# Side-chain replacements in an antibody Fv against a Planctomycetota 8-oxo-dGTP diphosphatase

The site on this Planctomycetota 8-oxo-dGTP diphosphatase poses a mixed chemical problem. Prolines, glycines and aromatic rings lie among charged side chains and exposed backbone groups, so a binder must cover nonpolar surface without leaving polar atoms unpaired.

Target sequence: MPATIAAVAIARTGPSGRPEWLVAQRLPAATFGGFWEWPGGKVEPGESGAQAAARELFEEVGVRVAALDLRPVGTPLHAGPIVLELFWTMAPRDAAPRAIGCAQVRWVQASELVGLTFPPANAPLTERIVALDRLITS

Starting Fv, heavy and light variable domains: VH: QVQLQESGPGLVAPSQSLSITCTVSGFSIEFQALNWVRQPPGKGLEWLGMILSRGFKYYNSALKSRLSISKDNSKSQVFLKMNSLHTDDTARYYCARTIFNSLAYWGQGTTLTVSS VL: DIVLTQSPASLSASVGETVTITCRASGNVDEYVAWYQQKQGKSPQLLVYYANRLADGVPSRFSGSGSGTQYSLKINSLQPDDFGSYYCQHTGGPRQTFGGGTKLEIK

Structure prediction before any mutation:
């Protein structure tokens, strides 16, 4: 049976007035250690994709968002036996992300996102967030 | 404007070590990946390795025991070191910047000749 | 590590023709394939990423396609400036590999 992975991109308004997106760097011992990723994980039984994304965001970086505030970014992606659901929302104004389950966290503009290295499953998600950024800032 | 420039010794004797520098401008090497690729004369491209944020590194499996990649973020420089050179290491050496996991910007390359 | 086999190794074609270069992977690469052009004496230039996305400034007569283990670069209406070598690359692993290359010669 295919597994469903839910990921979330949260944005803030950066010092320049442009959106910044939260990314996490994978731990050294992990598969693709040192690559960047969108916070997320496996959807558990009884959970929606949005609920899983919100839960995983809190577990990995310590930021709370309401699952009901999450918006889908495109349709689910199929990567072999896995289905990827991507969501986005604005970060709470008091969000203070921490590196709980990752090597570091960073707020990055879309122009920097394109130069980060993502695992294959995450790379198409990044393309979608870059496109969304253009829509938000146009 | 993104620019990458390789510089190296040109000629090195067998069994010695190589050190090549990539100097970049127009982007930060602190967070963005930088790759090394070589091309022997008349042959194809061979990926050597890359360095990521906080010094994470990956190397070509066949060459890993002889390769070391490092960087100095404050100087915008990435370094390739290769030990135990032999004539098969003669090649043009490139550094390249990743965009969407692909090598979008390349330096002009620098030629290394390994000869006694 | 993924091994990429390009074919043909060399190819001659006339201006105005359409050519296709193929890249076969030793395992599923999930469309994480890039294509590069290298003109004689020059650095490689990115043409295609993610199997079918054109890089900035690349003419639309270039197109990439494929899935699973089979990928292709198609060049419609060849121009004199298109001769050189073409390489595919697996971009989906932490360790990356290039295909062996295809030399395109214009008649």
């Amino acid at each position: 049976m295919p597994a469903t992975i839910a990921a979330v991109a949260i944005a803030r308004t950066g010092p320049s007035g442009r959106p910044e997106w939260l990314v996490a760097q994978r731990l050294p011992a992990a598969t693709f250690g040192g690559f960047w990723e969108w916070p997320g994980g496996k959807v558990e039984p009884g959970e929606s994709g949005a609920q899983a994304a919100a839960r995983e965001l809190f577990e990995e970086v310590g930021v709370r968002v309401a699952a009901l505030d999450l918006r889908p970014v495109g349709t689910p992606l199929h990567a072999g036996p896995i289905v990827l659901e991507l969501f986005w929302t604005m970060a709470p104004r008091d969000a203070a992300p921490r590196a709980i389950g990752c090597a570091q966290v960073r707020w990055v503009q879309a122009s920097e996102l394109v130069g980060l290295t993502f695992p294959p499953a995450n790379a198409p998600l990044t393309e979608r967030i870059v496109a969304l950024d253009r829509l938000i800032t146009s | 404007q993104v620019q990458l420039q390789e510089s190296g010794p040109g000629l090195v004797a067998p069994s010695q070590s190589l050190s090549i520098t990539c100097t970049v401008s127009g982007f930060s090497i602190e967070f963005q990946a930088l790759n090394w690729v070589r091309q022997p004369p008349g042959k194809g491209l061979e990926w050597l390795g890359m360095i990521l944020s906080r010094g994470f590194k990956y190397y070509n499996s066949a060459l890993k025991s002889r390769l070391s990649i490092s960087k100095d973020n404050s100087k915008s420089q990435v370094f390739l070191k290769m030990n135990s050179l032999h004539t098969d290491d003669t090649a043009r050496y490139y550094c390249a910047r990743t965009i969407f996991n692909s090598l979008a910007y390349w330096g002009q390359g620098t030629t290394l000749t390994v000869s006694s | 590590d993924i091994v990429l086999t390009q074919s043909p190794a060399s190819l001659s074609a006339s201006v105005g023709e359409t050519v296709t270069i193929t890249c076969r992977a030793s395992g599923n690469v999930d469309e994480y394939v890039a294509w590069y052009q290298q003109k004689q004496g020059k650095s490689p230039q990115l043409l295609v990423y993610y199997a079918n996305r054109l890089a900035d400034g690349v003419p639309s007569r270039f197109s990439g396609s494929g899935s699973g283990t089979q990928y292709s670069l198609k060049i419609n209406s060849l121009q004199p400036d298109d001769f050189g070598s073409y390489y595919c690359q697996h971009t989906g692993g932490p360790r990356q590999t290039f295909g062996g290359g295809t030399k395109l010669e214009i008649k």

Structures and effects on binding are all computational calls on a predicted interface, not measurements. Numbering is sequential along each chain and follows no antibody scheme. Each round modifies the best design so far, called the parent.

## 1. Light Y32K and light G93P

The light Y32K, light G93P variant is likely to bind far less avidly than the parent. In the parent, light Y32 in CDR-L1 lies against target P120 and P124 and hydrogen-bonds to the P120 backbone, while light G93 in CDR-L3 only grazes target F32 and F35. The variant cannot be placed reliably on the target. Loss of the ring or stiffening of CDR-L3 could be responsible.

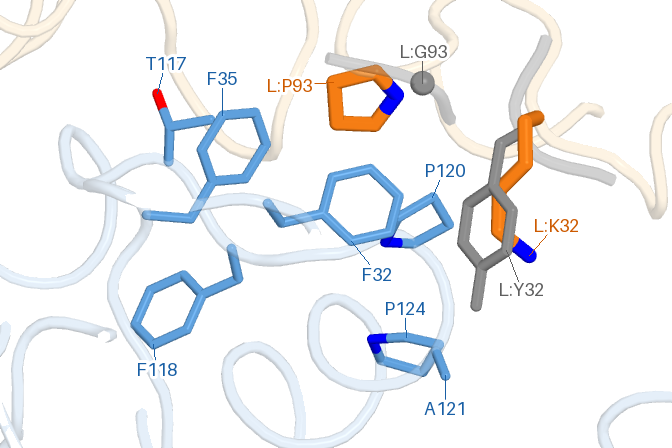
Light Y32K and light G93P near target F32, F35, P120 and P124, with old side chains gray, new ones orange and target residues blue. Throughout, dashed lines are the polar contacts of just the one model drawn; the discussion ignores those that don't recur across predictions.

## 2. Light G92I

Predicted affinity after light G92I is compromised. This CDR-L3 glycine lies at the fringe of target F32 and P120, and isoleucine rests more fully against P120. The added contact does not explain the loss, though a β-branched residue may strain the loop.

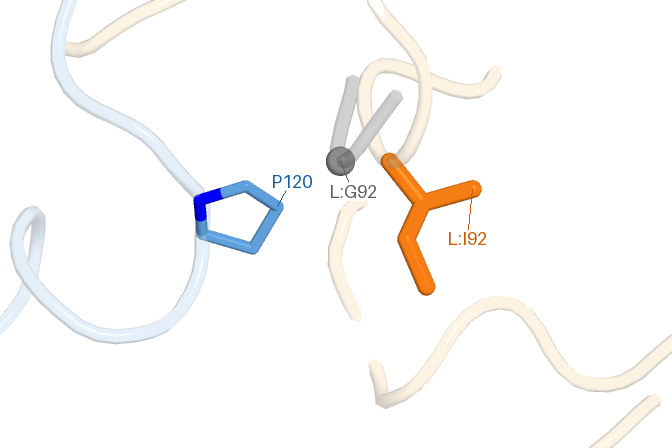
Light G92I beside target P120.

## 3. Heavy N101Y and light Y32H

For heavy N101Y with light Y32H, the computed result is a large loss of binding relative to the parent. Heavy N101 in CDR-H3 originally hydrogen-bonds to the backbone of target F118, and light Y32 covers target P120 and P124. No dependable binding geometry emerges. Tyrosine may be too large for the asparagine's place, or histidine too polar for the prolines.

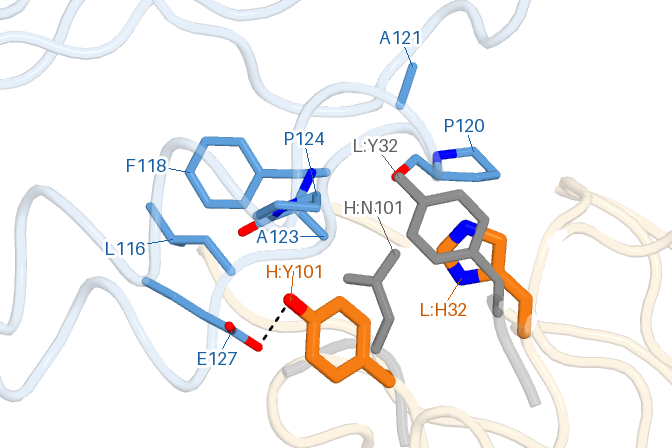
Heavy N101Y and light Y32H near target F118, P120, A123 and P124.

## 4. Heavy F56R and heavy I99F

With heavy F56R and heavy I99F, the Fv is expected to bind much more loosely. In the parent, heavy F56 in CDR-H2 covers target Q25, P28, G33 and G34, and heavy I99 in CDR-H3 meets target V114. The variant's position on the target is again uncertain. A charge on a largely nonpolar patch and crowding at target V114 are both plausible causes.

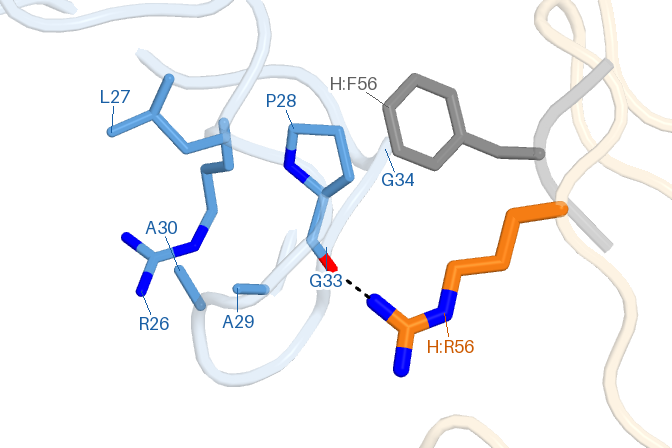
Heavy F56R near target P28, G33 and G34.

## 5. Heavy I99L and light G92L

Heavy I99L with light G92L is probably indistinguishable from the parent in predicted binding, and is not retained. Heavy L99 keeps the contact with target V114, and light L92 settles against target P120. Leucine lacks β-branching and may suit light position 92 better than isoleucine, although the paired replacements could also offset each other.

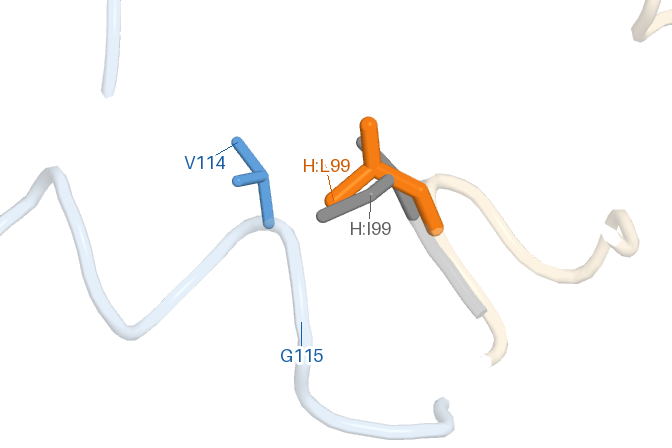
Heavy I99L beside target V114 and G115.

## 6. Heavy F56I and light Y32F

Predicted affinity after heavy F56I and light Y32F stands above that of the parent, and this variant becomes the new parent. Heavy I56 keeps target P28 and G34 but gives up Q25 and G33, and heavy S53 loses its backbone hydrogen bond to target Q25. Light F32 has no hydroxyl to offer the target P120 backbone, yet it lies against P120, P124 and now A123. A nonpolar ring plausibly suits this helical face, but neither replacement can be credited alone.

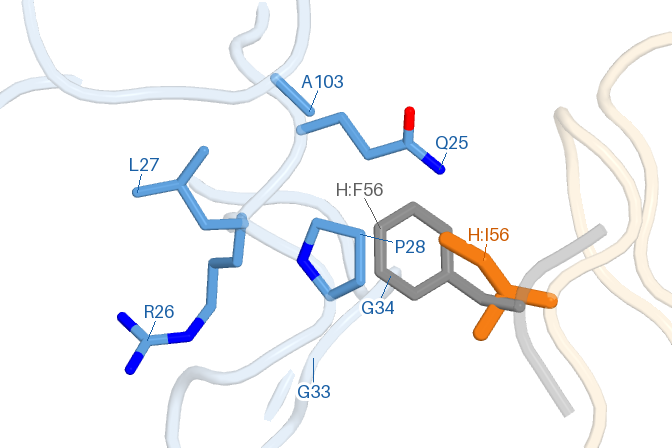
Heavy F56I near target Q25, P28, G33 and G34.

## 7. Heavy F100L

The heavy F100L variant is likely to bind far less avidly than the parent. In CDR-H3, heavy F100 forms a backbone-to-backbone hydrogen bond with target V114 and contacts both V114 and E127. Leucine preserves the interactions with V114 but no longer reaches E127. A ring appears necessary to span these helical residues.

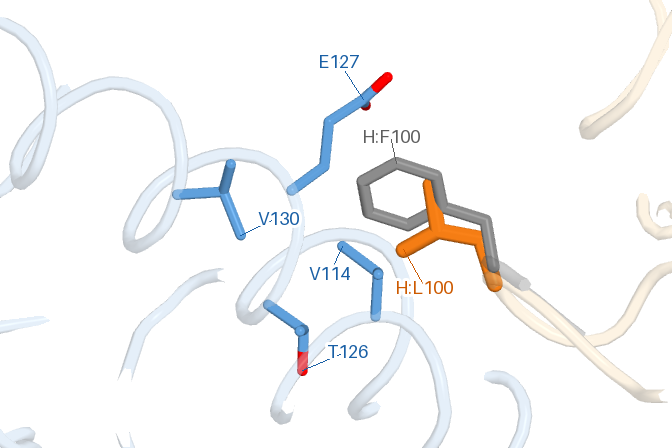
Heavy F100L among target V114, T126, E127 and V130.

## 8. Light Y50A

Predicted affinity with light Y50A is reduced. The CDR-L2 tyrosine lies across target A123 and E127, whereas alanine makes no lasting contact. Removing the ring presumably uncovers this part of the helix.

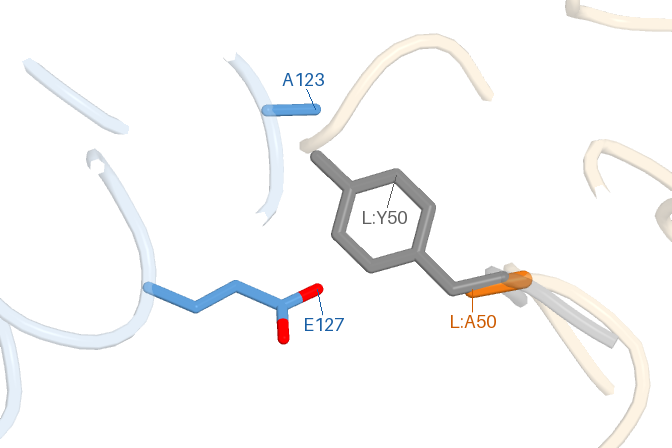
Light Y50A near target A123 and E127.

## 9. Light F32W

For light F32W, the computed result is a loss of binding relative to the parent. Tryptophan contacts the same target residues as phenylalanine, P120, A123 and P124, but light Y50 loses its hold on target A123 and E127. The larger indole seems to fit at its neighbor's expense.

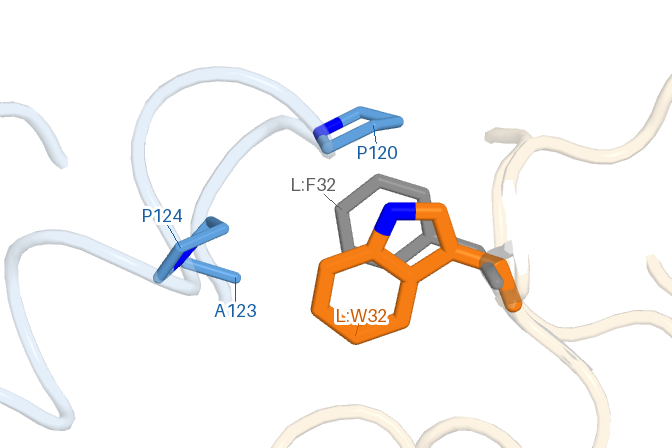
Light F32W against target P120, A123 and P124.

## 10. Heavy F31L

Once heavy F31L is introduced, the Fv is predicted to bind much more tightly, and the replacement is carried forward. This CDR-H1 residue keeps its contacts with target W36 and R106 and adds E112. Heavy E30 gains a salt bridge to target R106, and heavy S53 recovers its backbone hydrogen bond to target Q25. The smaller, more flexible side chain probably lets the loop seat closer to the target's strands.

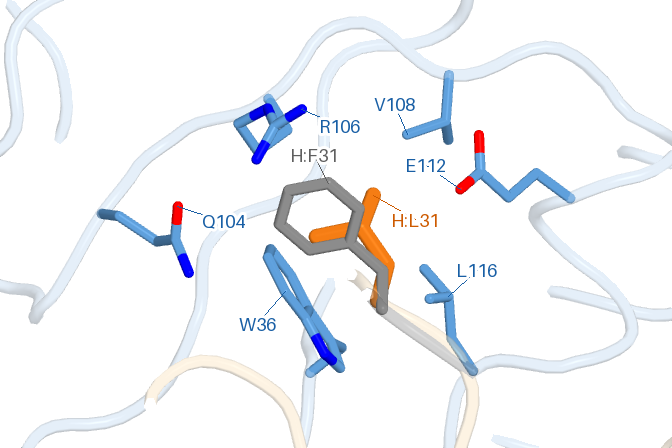
Heavy F31L among target W36, R106 and E112.

## 11. Heavy I56L

Heavy I56L is probably indistinguishable from the parent in predicted affinity, so isoleucine stays. Both isomers rest on target P28 and G34, suggesting that branching matters little on this patch.

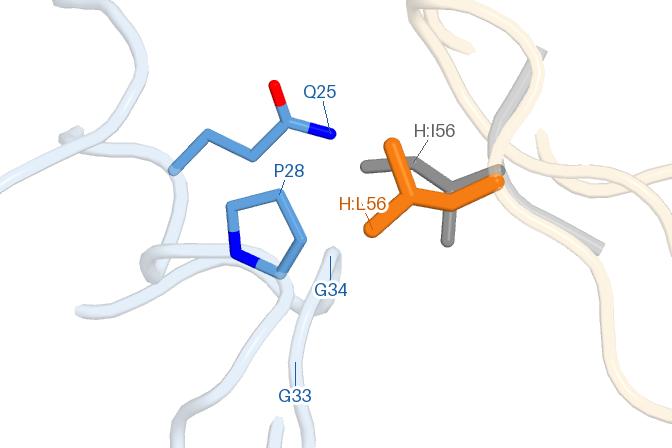
Heavy I56L near target P28 and G34.

## 12. Heavy T98G and light D30L

Predicted affinity after heavy T98G and light D30L falls below that of the parent. Heavy T98 in CDR-H3 skims target V114, G115 and T117, and glycine keeps only the marginal contacts with V114 and G115. Light D30 in CDR-L1 has no stable partner, and leucine merely brushes target G80.

Other contacts shift. Heavy L31 and light Y50 gain hydrogen bonds to target W36 and A123, respectively, and heavy N101 meets target T117. However, heavy L31 leaves target E112, and heavy A33 and R54 lose their bonds to the backbone of target G115 and A103. Glycine may loosen CDR-H3, but its effect is not isolated.

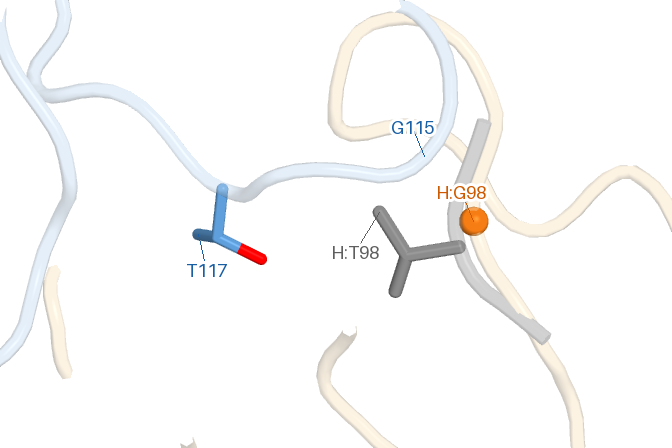
Heavy T98G near target G115 and T117.

## 13. Heavy R54S and heavy I99V

The heavy R54S, heavy I99V variant is likely to bind far less avidly than the parent. Heavy R54 in CDR-H2 hydrogen-bonds to the backbone of target A103 and lies along Q104, whereas serine only grazes target Q25 and G34. Heavy V99 still meets target V114.

Heavy S53 gains hydrogen bonds to target Q25 and W36, and heavy L52 reaches target T117. Against this, CDR-H1 loses its salt bridge to target R106, its packing on W36 and its backbone bond to G115. The contacts suggest that losing the arginine's reach is the more disruptive change.

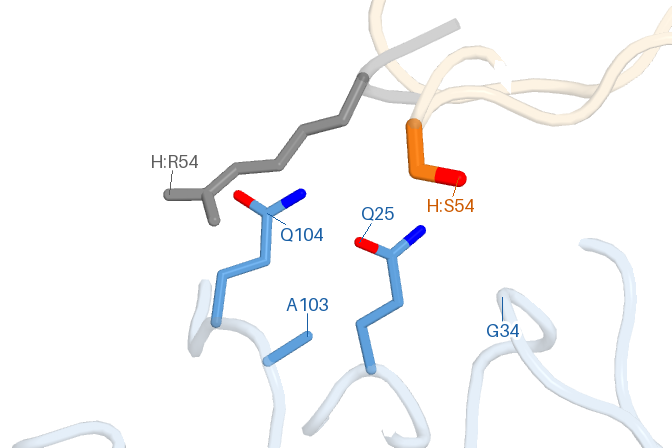
Heavy R54S near target Q25, G34, A103 and Q104.

## 14. Light Y49F

Predicted affinity with light Y49F is essentially unaltered, and the parent stands. Either ring at this framework position makes only glancing contact with target E127, so the hydroxyl appears to contribute little in this parent.

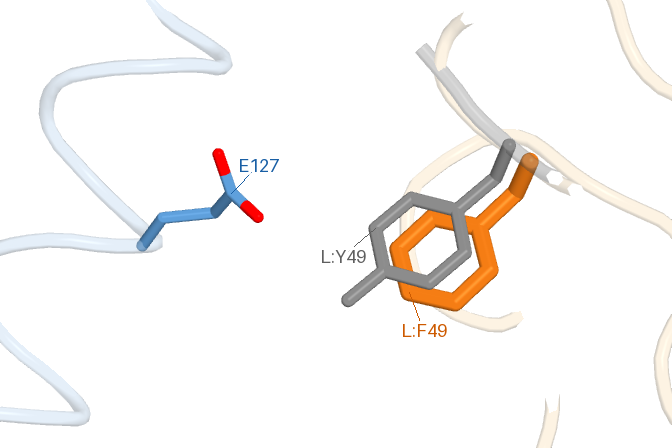
Light Y49F beside target E127.

## 15. Heavy R97L

For heavy R97L, the computed result is a large loss of binding. The arginine, at the base of CDR-H3, hardly reaches target S111, and leucine has no persistent target contact. The other changes fall on CDR-H1: heavy L31 leaves target E112, and heavy Q32 and A33 lose their hydrogen bonds to the backbone of target E112 and G115. The arginine may therefore act indirectly, by supporting that loop.

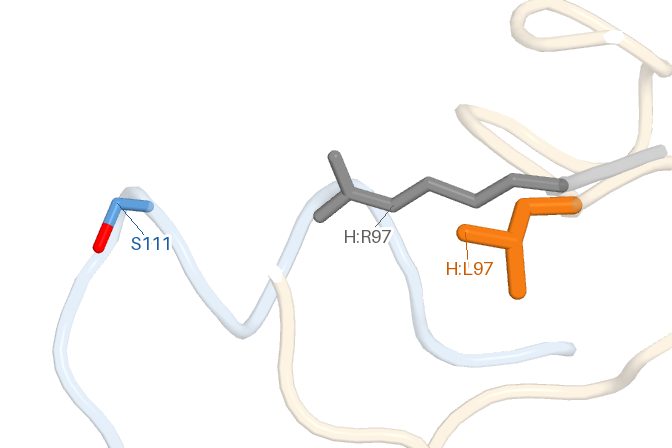
Heavy R97L near target S111.

## 16. Heavy Q32I

With heavy Q32I, the Fv is expected to bind more tightly, and this variant becomes the parent. The CDR-H1 glutamine hydrogen-bonds to the target E112 backbone and contacts G115, whereas isoleucine packs against both. Heavy A33 loses its bond to target G115, but heavy T98 forms one to that residue's backbone. Heavy L31 gains a backbone hydrogen bond to target W36, which heavy S53 now also contacts. Closer nonpolar packing and the new bonds apparently outweigh the bonds surrendered.

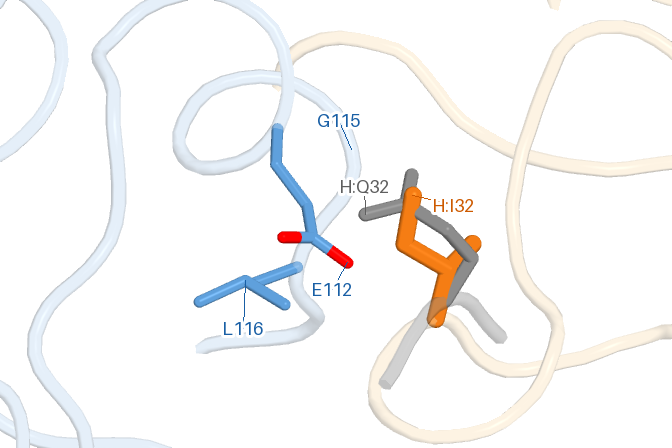
Heavy Q32I against target E112, G115 and L116.

## 17. Heavy I99V and heavy F100Y

Heavy I99V with heavy F100Y is probably indistinguishable from the parent in predicted binding, and is not retained. Heavy V99 maintains contact with target V114. Heavy Y100 preserves the backbone bond to V114 and the packing on target V114, T126 and E127, though not V130, while heavy L52 leaves target G34. The result fits a need for a ring at heavy position 100. It also points toward heavy R54S as the main liability in round 13, although the parents differ.

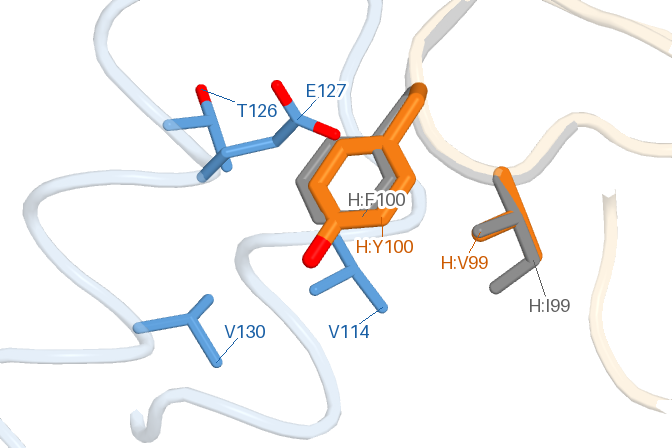
Heavy I99V and heavy F100Y near target V114, T126, E127 and V130.

## The final design and what the target favors

The best design is that of round 16. It carries heavy F31L, Q32I and F56I with light Y32F, has a confidently modelled interface, and is predicted to bind far better than the starting Fv.

Final sequence: VH: QVQLQESGPGLVAPSQSLSITCTVSGFSIELIALNWVRQPPGKGLEWLGMILSRGIKYYNSALKSRLSISKDNSKSQVFLKMNSLHTDDTARYYCARTIFNSLAYWGQGTTLTVSS VL: DIVLTQSPASLSASVGETVTITCRASGNVDEFVAWYQQKQGKSPQLLVYYANRLADGVPSRFSGSGSGTQYSLKINSLQPDDFGSYYCQHTGGPRQTFGGGTKLEIK

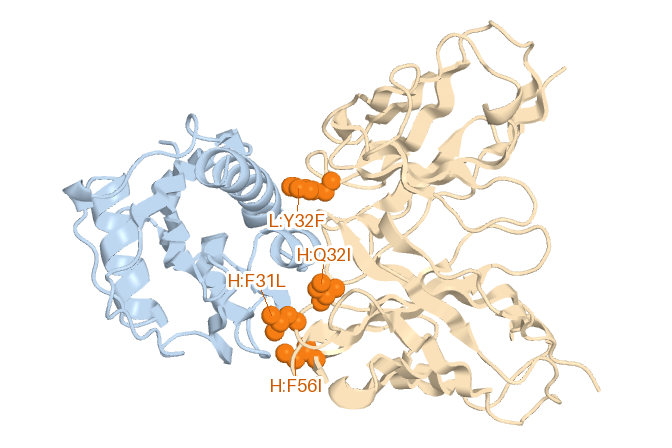
The final complex, with the target pale blue, the binder pale orange and side chains that differ from the start as orange spheres.

The predictions favor aliphatic residues in CDR-H1: leucine at heavy 31 against target W36, R106 and E112, and isoleucine at heavy 32 against target E112 and G115. Heavy 56 accepts isoleucine or leucine over target P28 and G34, and heavy 99 appears to tolerate isoleucine, leucine or valine against target V114.

Along the target surface from P120 to V130, they favor rings: phenylalanine or possibly tyrosine at heavy 100, tyrosine at light 50 and phenylalanine at light 32. Polar contacts frame this packing, including salt bridges from heavy E30 to target R106 and from light R53 to target E127. Heavy R54 and N101 bond to the target backbone and are best kept, as is heavy R97 despite its minimal direct contact.

The predictions disfavor removing the rings at heavy 100 or light 50, enlarging light 32 to tryptophan, and placing isoleucine at light 92. Lysine or histidine at light 32, proline at light 93, arginine at heavy 56, glycine at heavy 98, phenylalanine at heavy 99 and tyrosine at heavy 101 are also suspect, although each is tested only alongside another replacement.